Target, cyanophage baseplate Pam3 plug gp18 domain-containing protein: MQSKKRLDGERMEAIKFNDANDIVTKVVLDNVQYRIRLTWNAVGEFWTLHLWDNDKKPLCCNLKIVPNFPLLMNHHRPGIPSGELIVLTDLEKITRSSFSNGAASLIYVTEAEFYGETV

Starting design, a 74-residue minibinder: SKNLSEAEKIERYRDVLERMREERGDPFLNMLKNMVNLGSDEPLSEEEILRKAAKKPSASQFMENMAEYLDSQQ

Modelled complex:
Amino acid sequence: MQSKKRLDGERMEAIKFNDANDIVTKVVLDNVQYRIRLTWNAVGEFWTLHLWDNDKKPLCCNLKIVPNFPLLMNHHRPGIPSGELIVLTDLEKITRSSFSNGAASLIYVTEAEFYGETV
Amino acid sequence: SKNLSEAEKIERYRDVLERMREERGDPFLNMLKNMVNLGSDEPLSEEEILRKAAKKPSASQFMENMAEYLDSQQ
């Protein structure tokens, strides 16, 4: 009871991506399957994130990745996960290799973990 | 500002936590603990969490981003 402050040793888990300029992966967020696309803009030197449902319907498009910022915070509506997607990094700037070399990690934080439980 | 001491960062981050508590309860302290003490069940006081956040770039940047977000809501 009092020895644990976290749910059953659960920890923030990184969403894994292949080493490529344009990557699509399937993820499960809040027990619902989604697709996340990461695209590297070589001219501007930044990543963008797109969120689609499992049927490839766009839910959020062209989100420029700002490190250590909740990317969905201003985009919540029906169909969007209620938690937050955050790219965590100790680097000042995310590079083309930052996801593949582990310097940056995309994580999902549930609504309860980020905003607190709804009652 | 741009050249804050550790003590000044801690006070700034405490202000962010207090403003978030007024809006959303106390989830930000738990989130911040997870960022600075990844995978650990060890209890940390708020002061220990803020000291660690002031030294960890990801946590510091997160807190600065939240300060900017809160300021934009005014």

The target site combines nonpolar residues (M12, F69, P70, M73, I86, V109, F114) with polar ones such as N68 and D90. The binder faces it mainly through helices 2 and 4. All structures and binding effects here are computed, not measured. Each design is compared with the template, the best design so far.

## Design 1: S40E

Problem: How does S40E, in a binder loop, affect the starting design?

Solution: Predicted binding is about the same. S40 only grazes target R6, and glutamate finds no lasting partner despite its complementary charge.

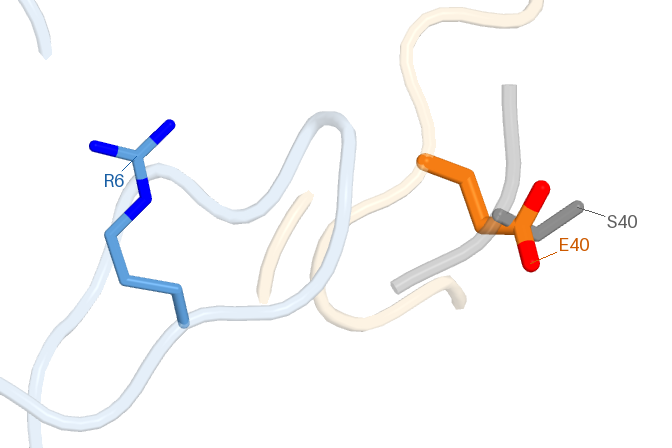
S40E near target R6, with the old side chain gray, the new one orange and target residues blue. Only one of the repeated predictions is pictured each time, with dashes for its possible hydrogen bonds; only those that persist from model to model count as bonds in the text.

## Design 2: F62Y

Problem: What follows when F62Y adds a hydroxyl in helix 4?

Solution: The design is predicted to bind about as well. Tyrosine keeps phenylalanine's contact with target N68 but loses target F114, suggesting that this position need not reach F114. F62 stays.

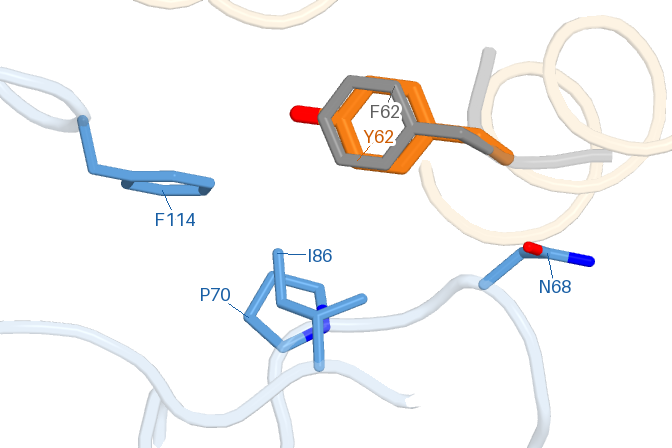
F62Y with target N68, P70, I86 and F114.

## Design 3: M66W

Problem: M66W puts a large ring in helix 4. What happens?

Solution: Predicted binding hardly changes. Tryptophan retains methionine's contacts with target F69, P70 and M73 and also reaches F114, which binder F28 stops touching. Gain and loss may cancel, and M66 stays.

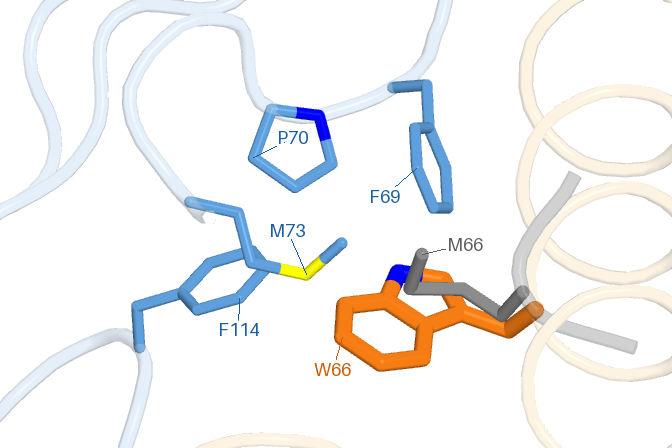
M66W with target F69, P70, M73 and F114.

## Design 4: N65L

Problem: How does the polar-to-nonpolar edit N65L fare in helix 4?

Solution: Predicted binding is essentially unchanged. N65 hydrogen-bonds to the backbone of target P67 and N68 and rests against F69. Leucine keeps only the F69 contact, where its nonpolar surface may offset the lost bonds. N65 stays.

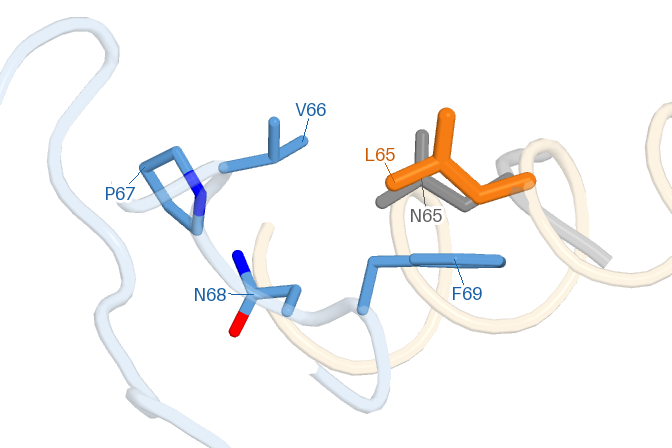
N65L with target V66, P67, N68 and F69.

## Design 5: F28R

Problem: F28R trades a ring for a charge in helix 2. What results?

Solution: The design is predicted to bind worse. F28 lies against target F114, whereas arginine hydrogen-bonds to that residue's backbone, apparently a poor substitute for nonpolar packing. F28 stays.

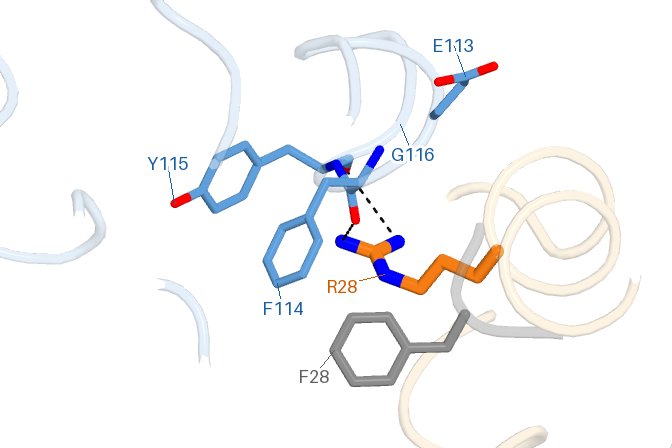
F28R with target E113 through G116.

## Design 6: P27H

Problem: What does P27H do in helix 2?

Solution: Predicted binding stays level. P27 touches target F114 and Y115, while histidine meets A112, E113 and G116. The binder shifts and its F28 leaves target F114, so contacts seem merely exchanged. P27 stays.

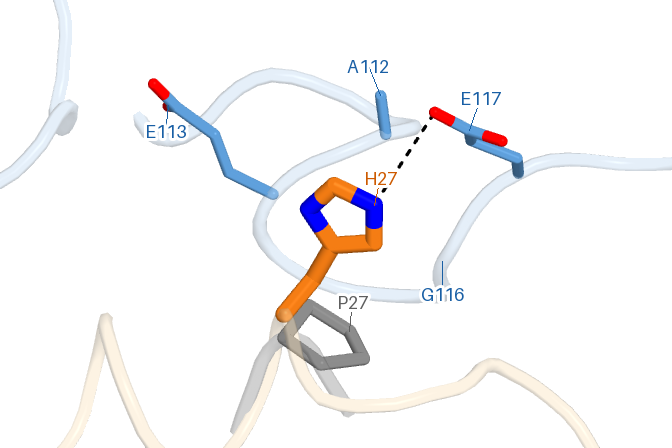
P27H with target A112, E113, G116 and E117, the old binder overlaid on the new pose.

## Design 7: M31F

Problem: M31F makes a helix 2 side chain aromatic. What happens?

Solution: Predicted binding is far stronger. Phenylalanine keeps methionine's contacts with target I86, V109 and F114 and adds M12. The binder shifts, its D26 meeting target G116 and its P27 easing away from target Y115. A broad, rigid ring probably fills this hydrophobic patch more fully. This design becomes the template.

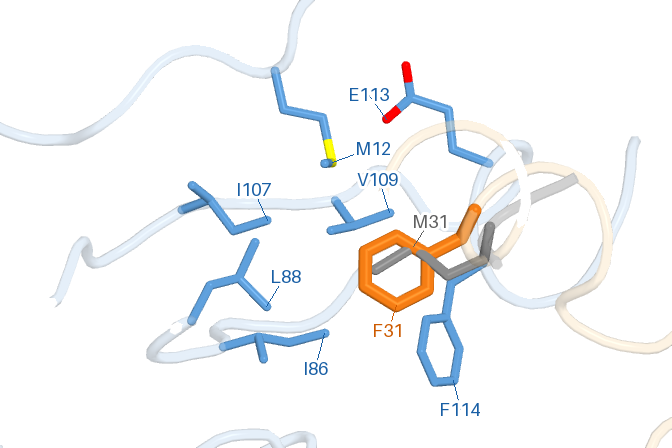
M31F among target residues including M12, I86, V109 and F114.

## Design 8: P27F

Problem: How does P27F, in the same helix, compare with the new template?

Solution: It is predicted to bind worse. P27 now only brushes target F114 and Y115. Phenylalanine settles against Y115, but binder F31 and N34 lose target M12, and binder D26 loses target G116. The ring may disturb how helix 2 sits, outweighing new packing by binder F62. P27 stays.

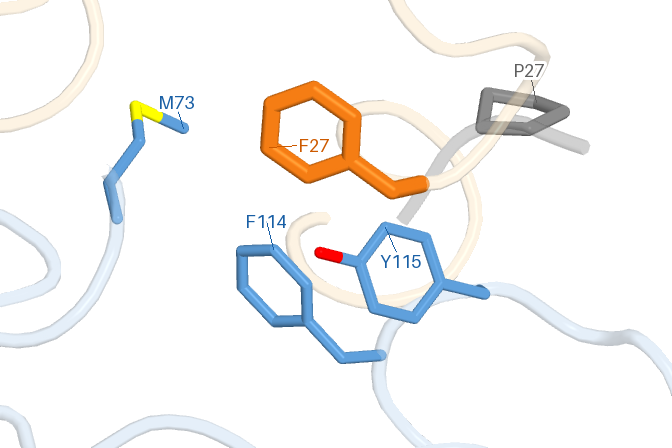
P27F with target M73, F114 and Y115.

## Design 9: N65S

Problem: N65S shortens a polar side chain in helix 4. What follows?

Solution: Predicted binding is weaker. Serine still touches target F69 but loses the hydrogen bonds to the P67 and N68 backbone. Leucine loses these at little cost in the starting design, so serine probably lacks the bulk to compensate. N65 stays.

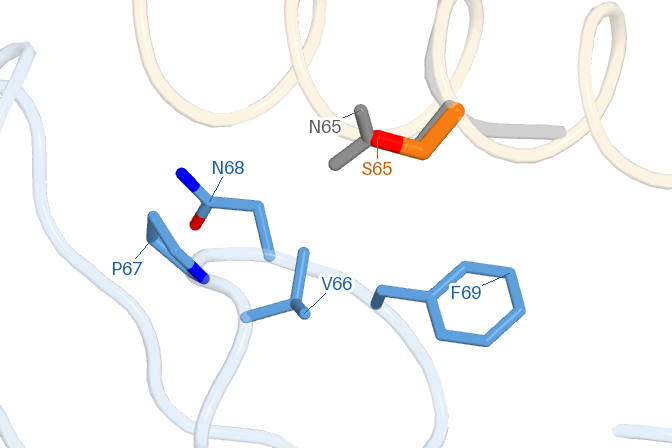
N65S with target V66, P67, N68 and F69.

## Design 10: P27A

Problem: What is the effect of P27A, which leaves a methyl group in helix 2?

Solution: The design is predicted to bind better. Like proline, alanine only skims the target, here from A112 through G116. Elsewhere, binder M35, S58 and F62 gain contacts with target L88, T89 and F69, respectively, while binder D26 and N34 lose some packing. A small, helix-friendly residue may let the whole interface settle. P27A joins M31F in the template.

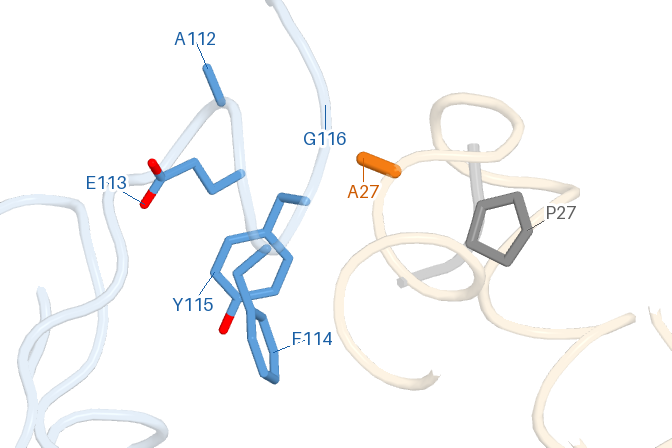
P27A with target A112 through G116, the old binder overlaid on the new pose.

## Design 11: A27L

Problem: A27L enlarges that side chain. How does it fare?

Solution: Predicted binding is far weaker. Leucine presses against target A112, G116 and E117, but binder M20 loses target Y115, and binder F62 loses target F69 and I86. Bulk here seems to make local contacts at the expense of others. A27 stays.

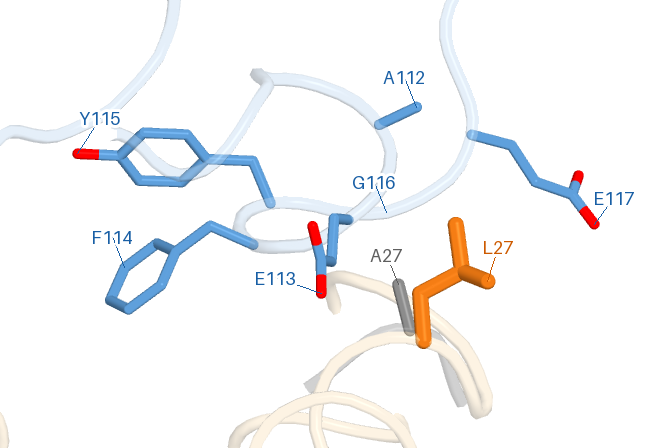
A27L with target A112 through E117.

## Design 12: D41L

Problem: What happens when D41L removes a charge from a binder loop?

Solution: There is little change in predicted binding. Neither side chain keeps a consistent contact with the target, so the added nonpolar surface likely goes unused. D41 stays.

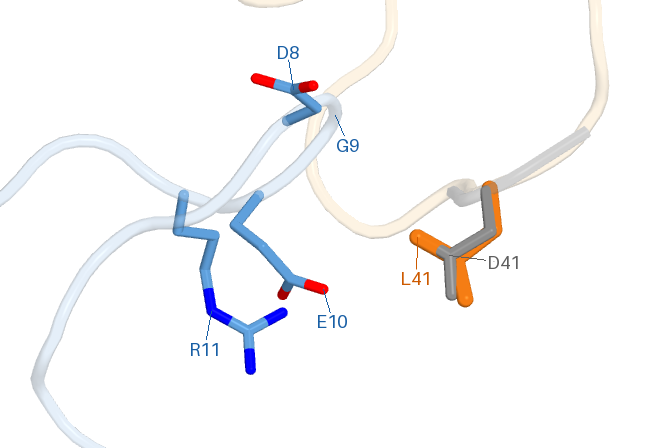
D41L with target D8, G9, E10 and R11.

## Design 13: M66R

Problem: M66R brings a positive charge to helix 4. What results?

Solution: The design is predicted to bind far worse. M66 sits against target F69, P70 and M73, a nonpolar surface where burying a charge is plausibly costly. The edited binder cannot be placed reliably, so arginine's contacts are unknown. M66 stays.

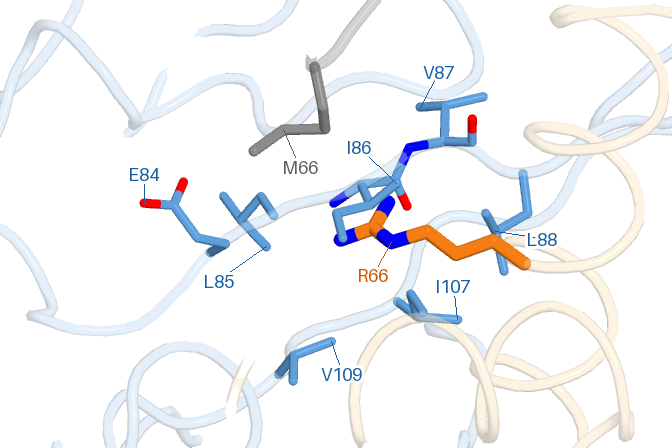
M66R overlaid on the template's pose, with target residues including I86, L88, I107 and V109.

## Design 14: M66L

Problem: What about M66L, a branched side chain at the same position?

Solution: Predicted binding is comparable. Leucine keeps target M73 but loses F69 and P70. Taken with tryptophan and arginine, this suggests that nonpolar character matters more here than exact shape. M66 stays.

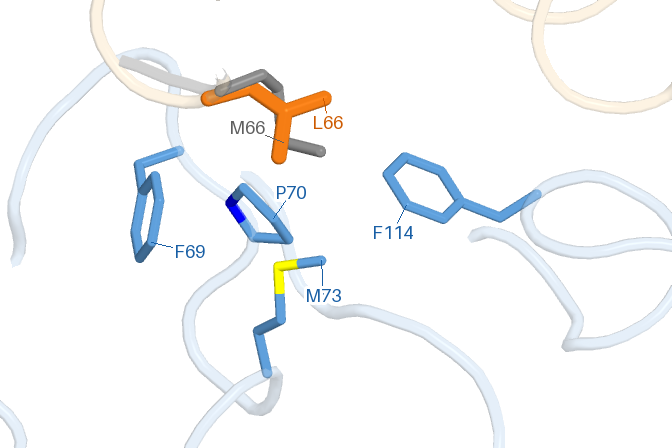
M66L with target F69, P70, M73 and F114.

## Design 15: F62I

Problem: F62I replaces a helix 4 ring with a smaller, branched group. What follows?

Solution: Predicted binding is stronger. F62 touches target N68, F69, P70, I86 and F114, whereas isoleucine keeps only N68. Binder F31, S58 and Y69 also lose some packing, so the contacts do not explain the gain. F62I enters the template.

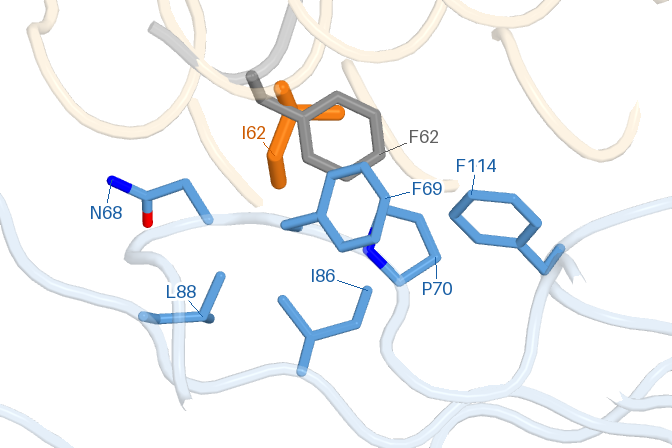
F62I with target N68, F69, P70, I86, L88 and F114.

## Design 16: S58R

Problem: How does S58R, a long, charged side chain in helix 4, fare?

Solution: The design is predicted to bind worse. S58 hydrogen-bonds to target D90. Arginine keeps the backbone hydrogen bond, forms a salt bridge with D90 and touches target L88 and T89, but binder K56 loses its own packing and salt bridge with D90. Arginine seems to displace an existing partner while giving up serine's side-chain bond. S58 stays.

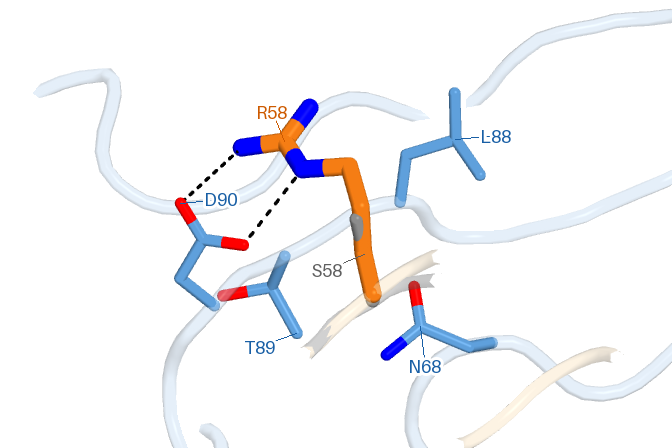
S58R with target N68, L88, T89 and D90.

## What the predictions favor

The best design carries P27A, M31F and F62I and is predicted to bind far better than the start, with a confidently modelled interface: SKNLSEAEKIERYRDVLERMREERGDAFLNFLKNMVNLGSDEPLSEEEILRKAAKKPSASQIMENMAEYLDSQQ

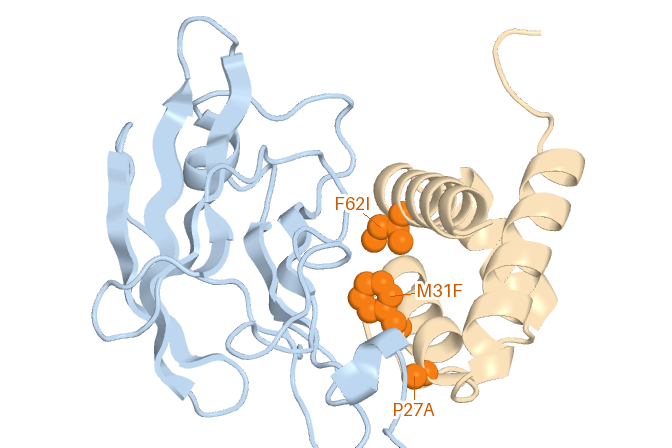
The final complex, with the target pale blue, the binder pale orange and the side chains that differ from the start as orange spheres.

On binder helix 2, the predictions favor aromatic packing: F31 against target M12, V109 and F114, and binder F28 against target F114. Position 27 does best with alanine, while larger residues range from neutral to very costly.

On binder helix 4, they favor isoleucine at 62 and a nonpolar residue at 66, facing target M73. Position 65 suits asparagine, which reaches the target backbone at N68, though leucine is tolerated in the starting design. Target D90 is well served by binder S58 and K56 together.

The edits to avoid are arginine at binder positions 28, 58 or 66, serine at 65, and leucine or phenylalanine at 27.